Engineer: The binder covers a patch of helices and a connecting loop on a bacterial four helix bundle protein.

The target sequence is: MKRQSDENNPVLTKSYDFALKIIEVYKILSDNKEYVLSKQVLRSGTSIGANVEEGIGGHTLRDFAAKFSIAYKEARESKYWLRLLRDSNYLKPEIANTRINDCEELIRLIGAILRTTKQKIADEEKKKNTKNTE

The starting binder, a nanobody numbered sequentially along its chain, is: EVQLVESGGGLVQTGGSLRLSCTASGSISSFILMGWYRQVPGTQYELVAGIIIGGITHYEDSVKGRFTISRDNAKNTLYLQMNSLKPEDTGMYYCAGDSDDGTETSWGQGTQVTVSS

Co-folded model of the target and the binder:
């Protein structure tokens, strides 16, 4: 997979922007004295971009795939918390639905990257095995 | 696991200042959120000020401009500088931290702040 510069890499930009938006959600919930679910969504929502950064900074495709797999799980968890916050009336639907849409975009983007990366890993293992047997 | 101990509370007159300290028994660098909460008897806890991952601070509206939260990772200590104190600031102040593994909030035992008229 060819690396892009950080500013032109959509997964980096979108996951960072999402983390900032989740911090704003945390602040809204804290102002309304919700301190339990707000901490959960803060952790999961900010972890997406953190794992994306670690994956891009890694040295192997396997390390990249491992970090992006964690980012994918955190994105799905964040979506779950946002849906709970919306459906329990802690977070206004207009805010929650926008964040859920952002989260779904990240899930699709990270998922596509993982599928491509896993194919590249499989291809590299195939080349390695052919070389060793020859 | 990490124990938090608050100090610096006391009795002070309106307009006065206090500095609260919260010393941890271990490293605070892994906390994604640290903060000061306060409780007036018969009410729920309120977040007064927090330091969020990345060093972003957040303040309750009633304390903005009067209170400053800070931390010293080398000393494993969280501070709350409280200026221009009002009787409404009276309460038990608790230090709390949430680690990046998200299992439980670590709470201090509290320090009393009383602001006289």
């Amino acid at each position: 997979m060819k690396r892009q510069s950080d500013e032109n890499n959509p997964v980096l930009t979108k996951s960072y922007d999402f983390a900032l938006k989740i911090i704003e959600v945390y602040k809204i919930l804290s102002d309304n004295k919700e301190y339990v679910l707000s901490k959960q969504v803060l952790r999961s929502g900010t972890s997406i971009g953190a794992n994306v950064e670690e994956g891009i900074g890694g040295h192997t495709l396997r390390d990249f795939a491992a970090k992006f797999s964690i980012a994918y799980k955190e994105a799905r968890e964040s979506k779950y918390w946002l849906r709970l916050l919306r459906d329990s009336n802690y977070l206004k639907p207009e805010i929650a639905n926008t964040r859920i849409n952002d989260c779904e975009e990240l899930i699709r983007l990270i998922g596509a990257i993982l599928r491509t990366t896993k194919q590249k890993i499989a291809d590299e293992e195939k080349k390695k095995n052919t070389k060793n047997t020859e | 696991e990490v124990q938090l101990v608050e100090s610096g509370g006391g009795l002070v007159q309106t307009g006065g200042s206090l500095r609260l300290s919260c010393t941890a028994s271990g490293s605070i660098s892994s906390f994604i959120l640290m903060g000061w909460y306060r409780q007036v008897p018969g009410t729920q806890y309120e977040l007064v000020a927090g330091i969020i991952i990345g060093g972003i601070t957040h303040y309750e509206d009633s304390v903005k401009g009067r209170f400053t939260i800070s931390r010293d990772n080398a000393k494993n200590t969280l501070y709350l500088q409280m200026n221009s104190l009002k009787p409404e600031d009276t309460g038990m102040y608790y230090c709390a931290g949430d680690s990046d593994d998200g299992t439980e909030t670590s709470w201090g035992q509290g320090t009393q702040v009383t602001v006289s008229s």

What does that patch offer?

Analyst: A mix of greasy and charged side chains, including the target's Ile23, Tyr26, Tyr35 and Leu42 alongside its Lys27, Asp31, Lys33, Lys39 and Arg43. None of these binders has been made or tested, so structures and binding effects alike are predictions.

Engineer: The first candidate changes the binder's aspartate 98 to tyrosine in CDR3. The aspartate forms a salt bridge with target Lys39. What happens?

Analyst: Predicted affinity is far lower, and no reliable binding arrangement emerges. Tyrosine has no negative charge to pair with the lysine, which probably matters.

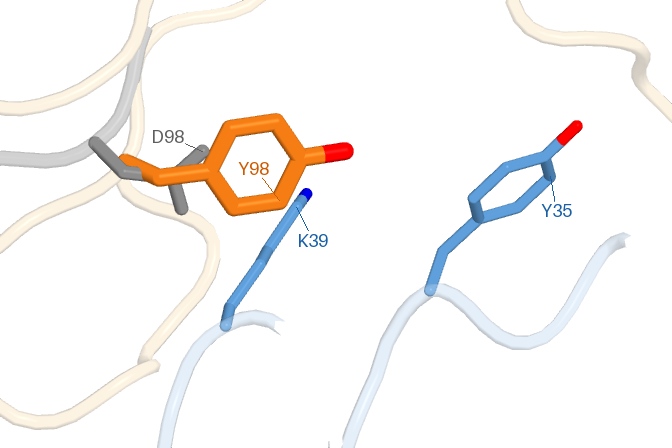
Aspartate 98 to tyrosine, overlaid on the earlier pose, with the old side chain gray, the new one orange and target Tyr35 and Lys39 blue. Here and below, any dashes link polar atoms that lie close in one sampled model; the text goes by what most predictions agree on, which may be fewer bonds.

Engineer: In CDR2, His58 rests against target Lys27 and hydrogen-bonds to target Asp31. What about histidine 58 to valine?

Analyst: That is expected to hurt greatly, leaving the binder's placement uncertain. Valine is shorter and nonpolar, so it presumably forfeits the hydrogen bond.

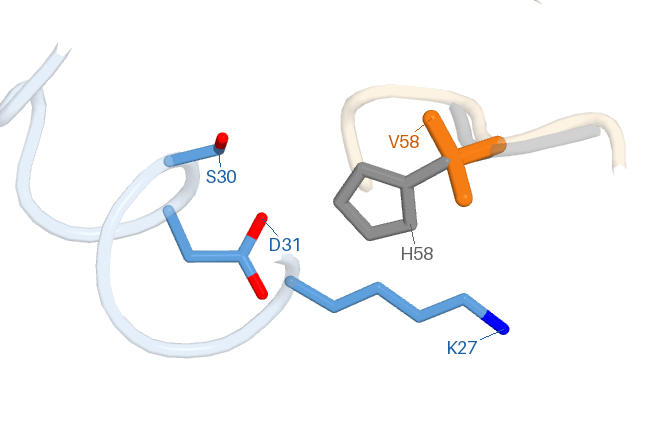
Histidine 58 to valine, overlaid on the earlier pose beside target Lys27, Ser30 and Asp31.

Engineer: And isoleucine 52 to tryptophan with histidine 58 to glutamate? Ile52, also in CDR2, nestles among target Ile23, Tyr26, Lys27 and Leu42.

Analyst: The pair comes out far behind in the prediction, without a dependable complex. Tryptophan may crowd the site and glutamate may repel target Asp31, but this candidate cannot separate them.

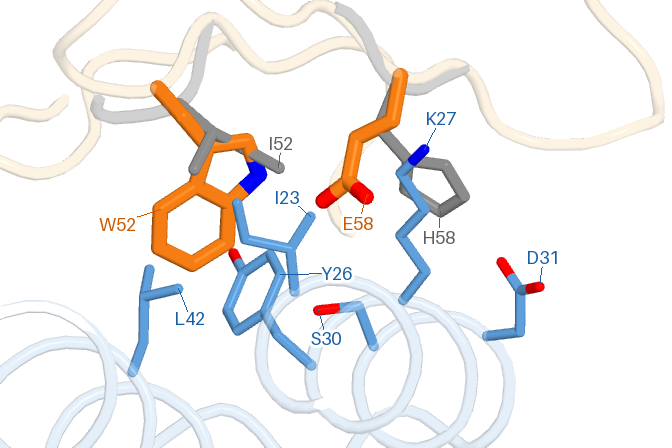
Isoleucine 52 to tryptophan and histidine 58 to glutamate, overlaid near target Ile23, Tyr26, Lys27 and Asp31.

Engineer: Histidine 58 to phenylalanine replaces the ring touching target Lys27 and Asp31. How does it fare?

Analyst: It is expected to reduce affinity sharply, and the binder finds no clear position. Apparently a ring alone cannot replace histidine's polar nitrogens.

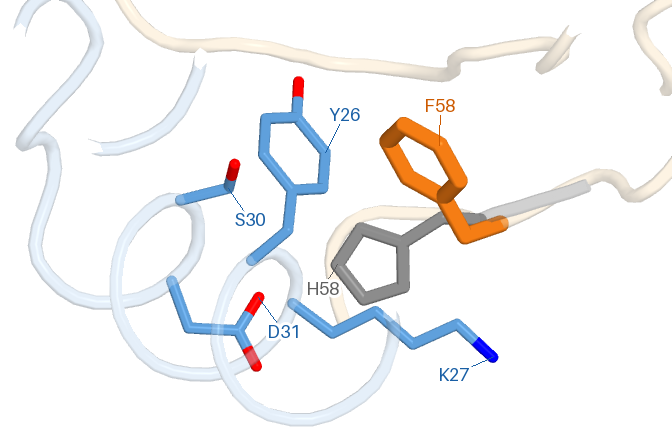
Histidine 58 to phenylalanine, overlaid near target Tyr26, Lys27 and Asp31.

Engineer: In CDR3, Thr105 hydrogen-bonds to target Lys39. What does threonine 105 to glutamate do?

Analyst: Predicted affinity is about the same, so threonine stays. Glutamate makes a salt bridge with that lysine, but the cost of stripping water from its charge may cancel the gain.

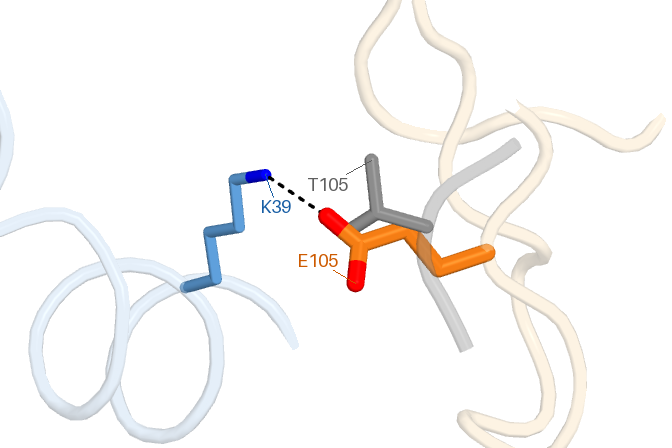
Threonine 105 to glutamate beside target Lys39.

Engineer: And threonine 105 to tryptophan, at that same lysine contact?

Analyst: This falls far behind in the prediction, with no trustworthy structure. A bulky ring probably fits poorly where threonine or glutamate can offer the lysine an oxygen.

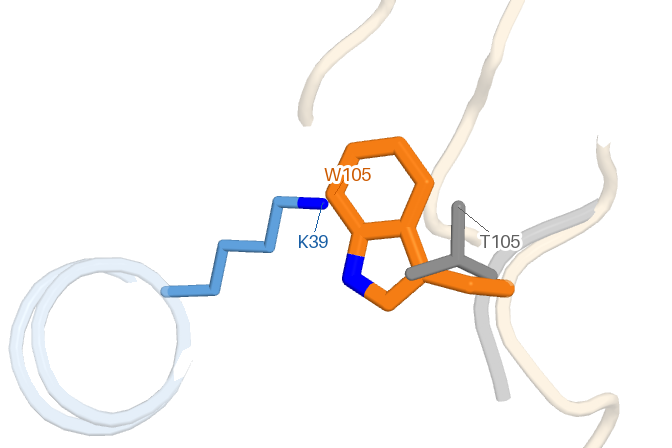
Threonine 105 to tryptophan, overlaid on the earlier pose beside target Lys39.

Engineer: What about threonine 103 to serine, at a CDR3 position with no consistent target contact?

Analyst: It is expected to help, making this the best design so far. Serine has no consistent contact either, so the contacts do not explain the gain.

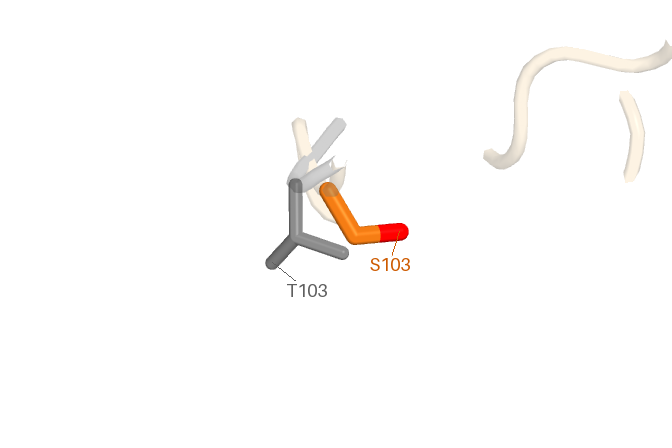
Threonine 103 to serine, with no target residue close enough to show.

Engineer: With Ser103 carried forward, consider aspartate 100 to arginine. This CDR3 aspartate only grazes target Arg43.

Analyst: Predicted affinity is higher, and the edit is kept. Arginine brushes target Arg43, Thr46, Ser47 and Ala50. Charge alone would favor aspartate near another arginine, so the benefit may come from longer reach along the helix.

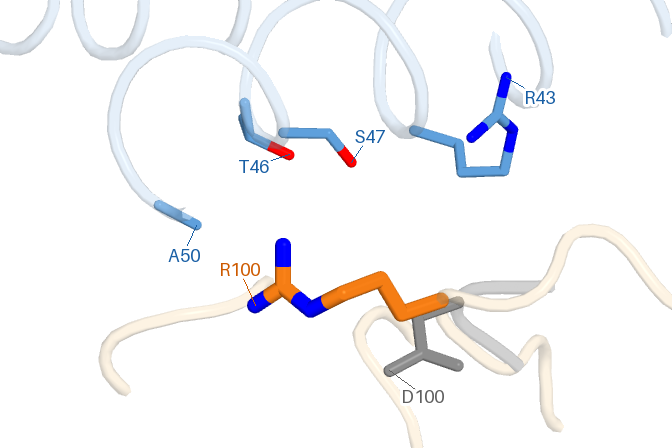
Aspartate 100 to arginine near target Arg43, Thr46, Ser47 and Ala50.

Engineer: Next come isoleucine 53 to leucine and glycine 55 to serine, together in CDR2. Ile53 leans on target Thr46, while Gly55 has no lasting contact.

Analyst: They come out ahead in the prediction, and both join the best design so far. Leucine touches target Ile23 as well as Thr46, and binder Arg100 gains a hydrogen bond to that threonine. Serine makes no lasting contact. Leucine's different branching may improve the fit, though neither edit can be credited alone.

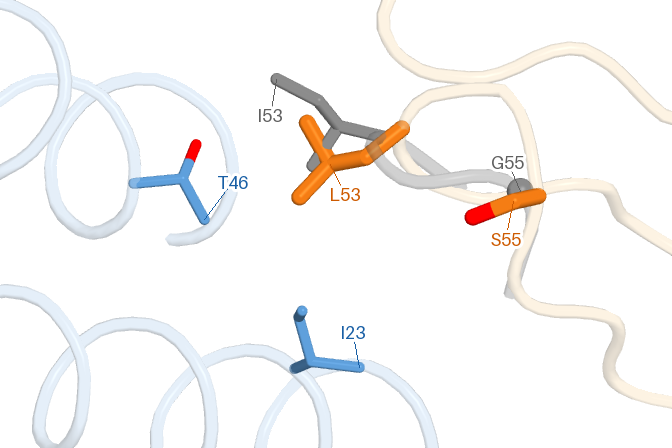
Isoleucine 53 to leucine and glycine 55 to serine near target Ile23 and Thr46.

Engineer: In CDR1, Ile32 lies against target Arg43. What follows from isoleucine 32 to glutamine?

Analyst: It is expected to reduce affinity. Glutamine only skims target Lys39, Leu42 and Arg43, and binder Thr105 loses its hydrogen bond to the lysine. A nonpolar side chain seems better suited to the arginine's hydrocarbon stem.

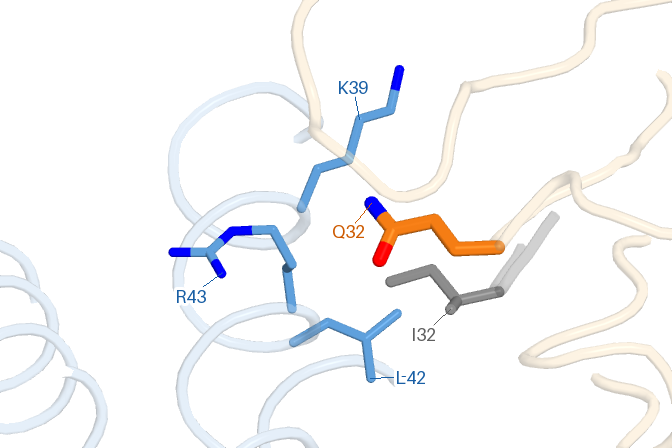
Isoleucine 32 to glutamine near target Lys39, Leu42 and Arg43.

Engineer: And threonine 57 to leucine? This CDR2 threonine lightly touches target Lys27.

Analyst: The prediction is essentially level, so threonine remains. Leucine makes no regular target contact, and its greasy surface probably goes unused.

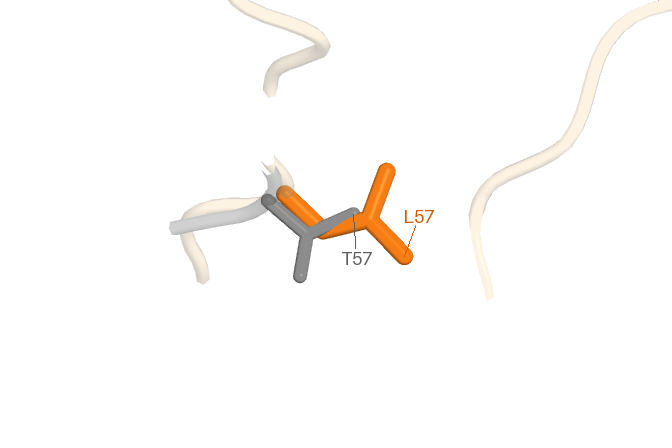
Threonine 57 to leucine, with no target residue close enough to show.

Engineer: How does aspartate 98 to tyrosine, at the salt bridge with target Lys39, fare on the best design so far?

Analyst: Again it is expected to hurt badly, with no convincing placement. The accumulated edits apparently cannot compensate for the missing charge pair.

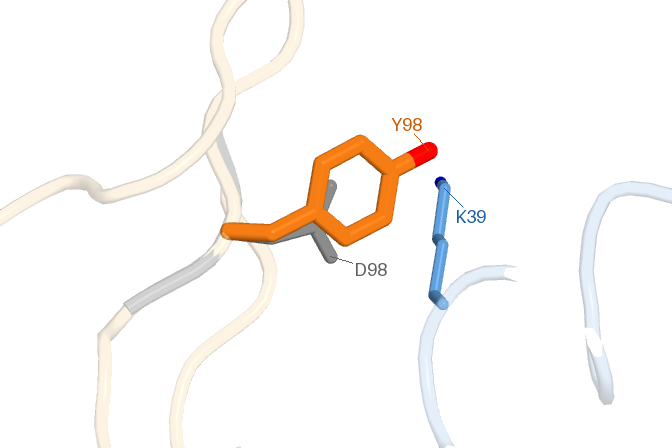
Aspartate 98 to tyrosine, overlaid on the earlier pose beside target Lys39.

Engineer: Take isoleucine 32 to proline with leucine 33 to valine, in CDR1. Ile32 contacts target Arg43, and Leu33 sits against target Tyr26, Lys39 and Leu42.

Analyst: Predicted affinity is much lower. Proline loses steady contact, and valine just grazes target Tyr26 and Leu42. Binder Ile52 slips off target Ile23 and Lys27, and binder Leu53 also leaves that isoleucine, although the binder's Gly102 backbone gains a hydrogen bond to target Gln40. A constrained backbone, a shorter side chain or both may unseat the binder.

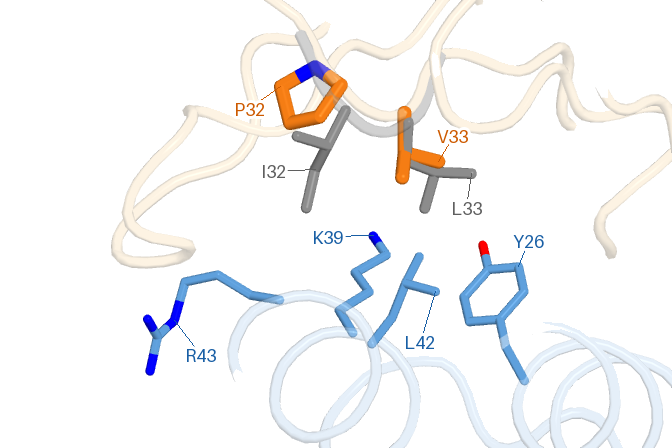
Isoleucine 32 to proline and leucine 33 to valine near target Tyr26, Lys39, Leu42 and Arg43.

Engineer: What about isoleucine 52 to tryptophan alone, where isoleucine meets target Ile23, Tyr26, Lys27 and Leu42?

Analyst: It comes out far behind in the prediction, and the complex is poorly defined. This edit needs no partner to do that, which suggests the space is too tight for a double ring.

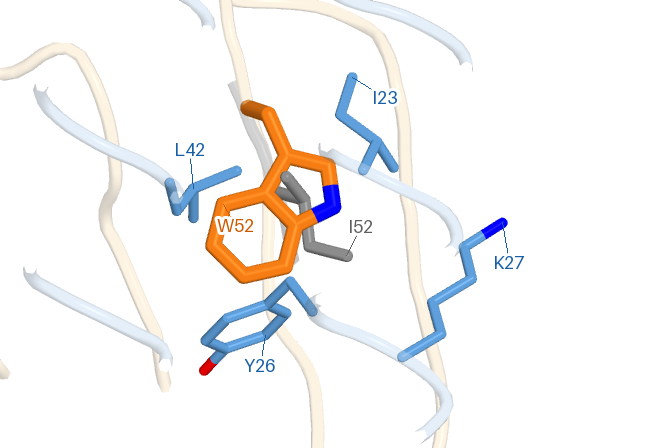
Isoleucine 52 to tryptophan near target Ile23, Tyr26, Lys27 and Leu42.

Engineer: And histidine 58 to phenylalanine on the best design so far, where histidine still touches target Lys27 and Asp31?

Analyst: Predicted affinity is lower. Phenylalanine now settles against target Tyr26 and Lys27, but cannot hydrogen-bond to Asp31, and binder Leu53 loses target Ile23. The new packing seemingly falls short of replacing those contacts.

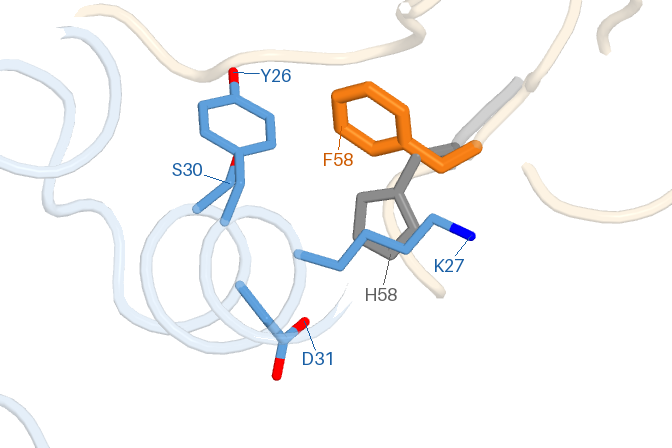
Histidine 58 to phenylalanine near target Tyr26, Lys27, Ser30 and Asp31.

Engineer: Another candidate pairs histidine 58 to tryptophan with aspartate 98 to tryptophan, replacing the partners of target Asp31 and Lys39.

Analyst: That is expected to reduce affinity greatly, and no credible arrangement appears. Both polar links are probably lost, though each edit's share is unknown.

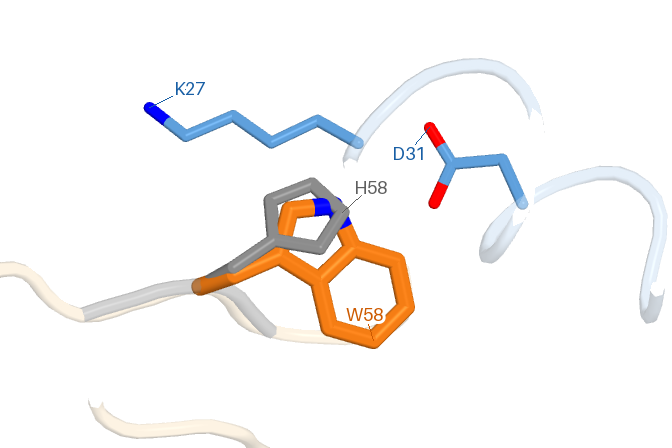
Histidine 58 to tryptophan, overlaid on the earlier pose beside target Lys27 and Asp31.

Engineer: What of serine 55 to glycine with arginine 100 to leucine? The serine has no steady contact, while the arginine now hydrogen-bonds to target Thr46 and Ser47.

Analyst: Together they are expected to hurt severely. Glycine has no steady contact either, and leucine merely brushes target Arg43 and Ser47. Losing the hydrogen bonds is a plausible cause, but glycine could also loosen CDR2.

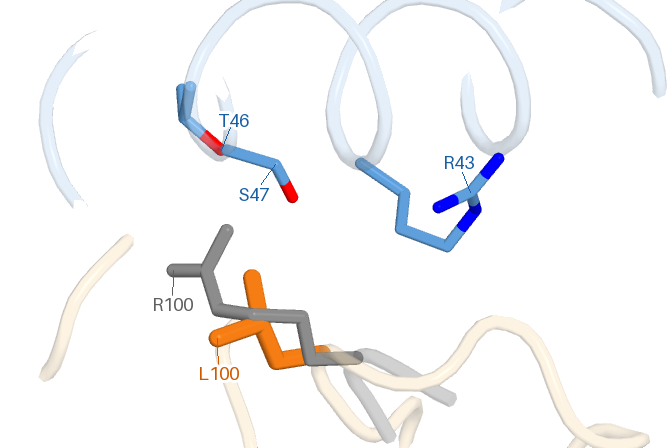
Arginine 100 to leucine near target Arg43, Thr46 and Ser47.

Engineer: And threonine 57 to lysine, at the glancing contact with target Lys27?

Analyst: Predicted affinity hardly changes, and the edit is not kept. Like leucine, lysine makes no regular contact here, suggesting a tolerant position.

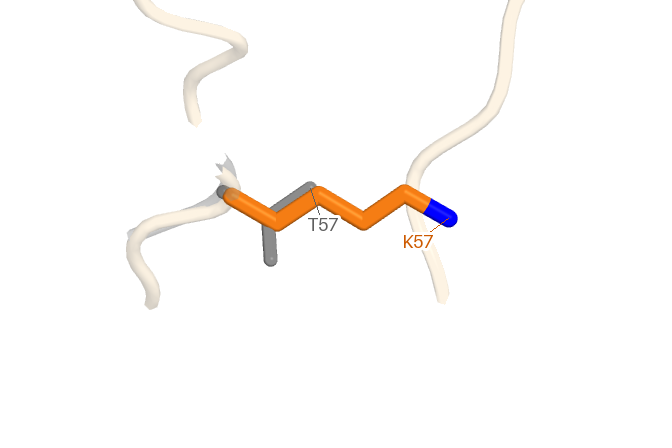
Threonine 57 to lysine, with no target residue close enough to show.

Engineer: Which design is best overall?

Analyst: The one combining threonine 103 to serine, aspartate 100 to arginine, isoleucine 53 to leucine and glycine 55 to serine. It comes out far ahead of the start in the prediction, with a confidently modelled interface.

Its sequence is: EVQLVESGGGLVQTGGSLRLSCTASGSISSFILMGWYRQVPGTQYELVAGIILGSITHYEDSVKGRFTISRDNAKNTLYLQMNSLKPEDTGMYYCAGDSRDGSETSWGQGTQVTVSS

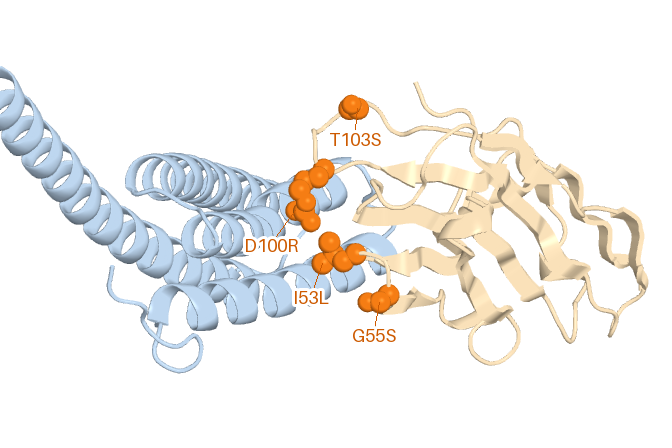
The whole final complex, with the target pale blue, the binder pale orange and side chains that differ from the start as orange spheres.

Engineer: What does this target want from a binder?

Analyst: The predictions favor medium-sized aliphatic side chains: binder Leu33, Ile52 and Leu53 across target Ile23, Tyr26 and Leu42, and binder Ile32 against target Arg43. They also favor specific polar partners, with binder Asp98 and either threonine or glutamate at 105 meeting target Lys39, binder His58 meeting target Asp31, and binder Arg100 reaching target Thr46 and Ser47. The framework contacts target Lys33 and Tyr35, though no candidate probes those contacts.

Binder position 57 tolerates change, and the serines at 55 and 103 belong to the favored design without any contact to explain them. The predictions argue against large aromatics at binder positions 52, 98 and 105, nonpolar replacements for His58, and glutamine at 32. They also disfavor proline at 32 combined with valine at 33, and glycine at 55 combined with leucine at 100.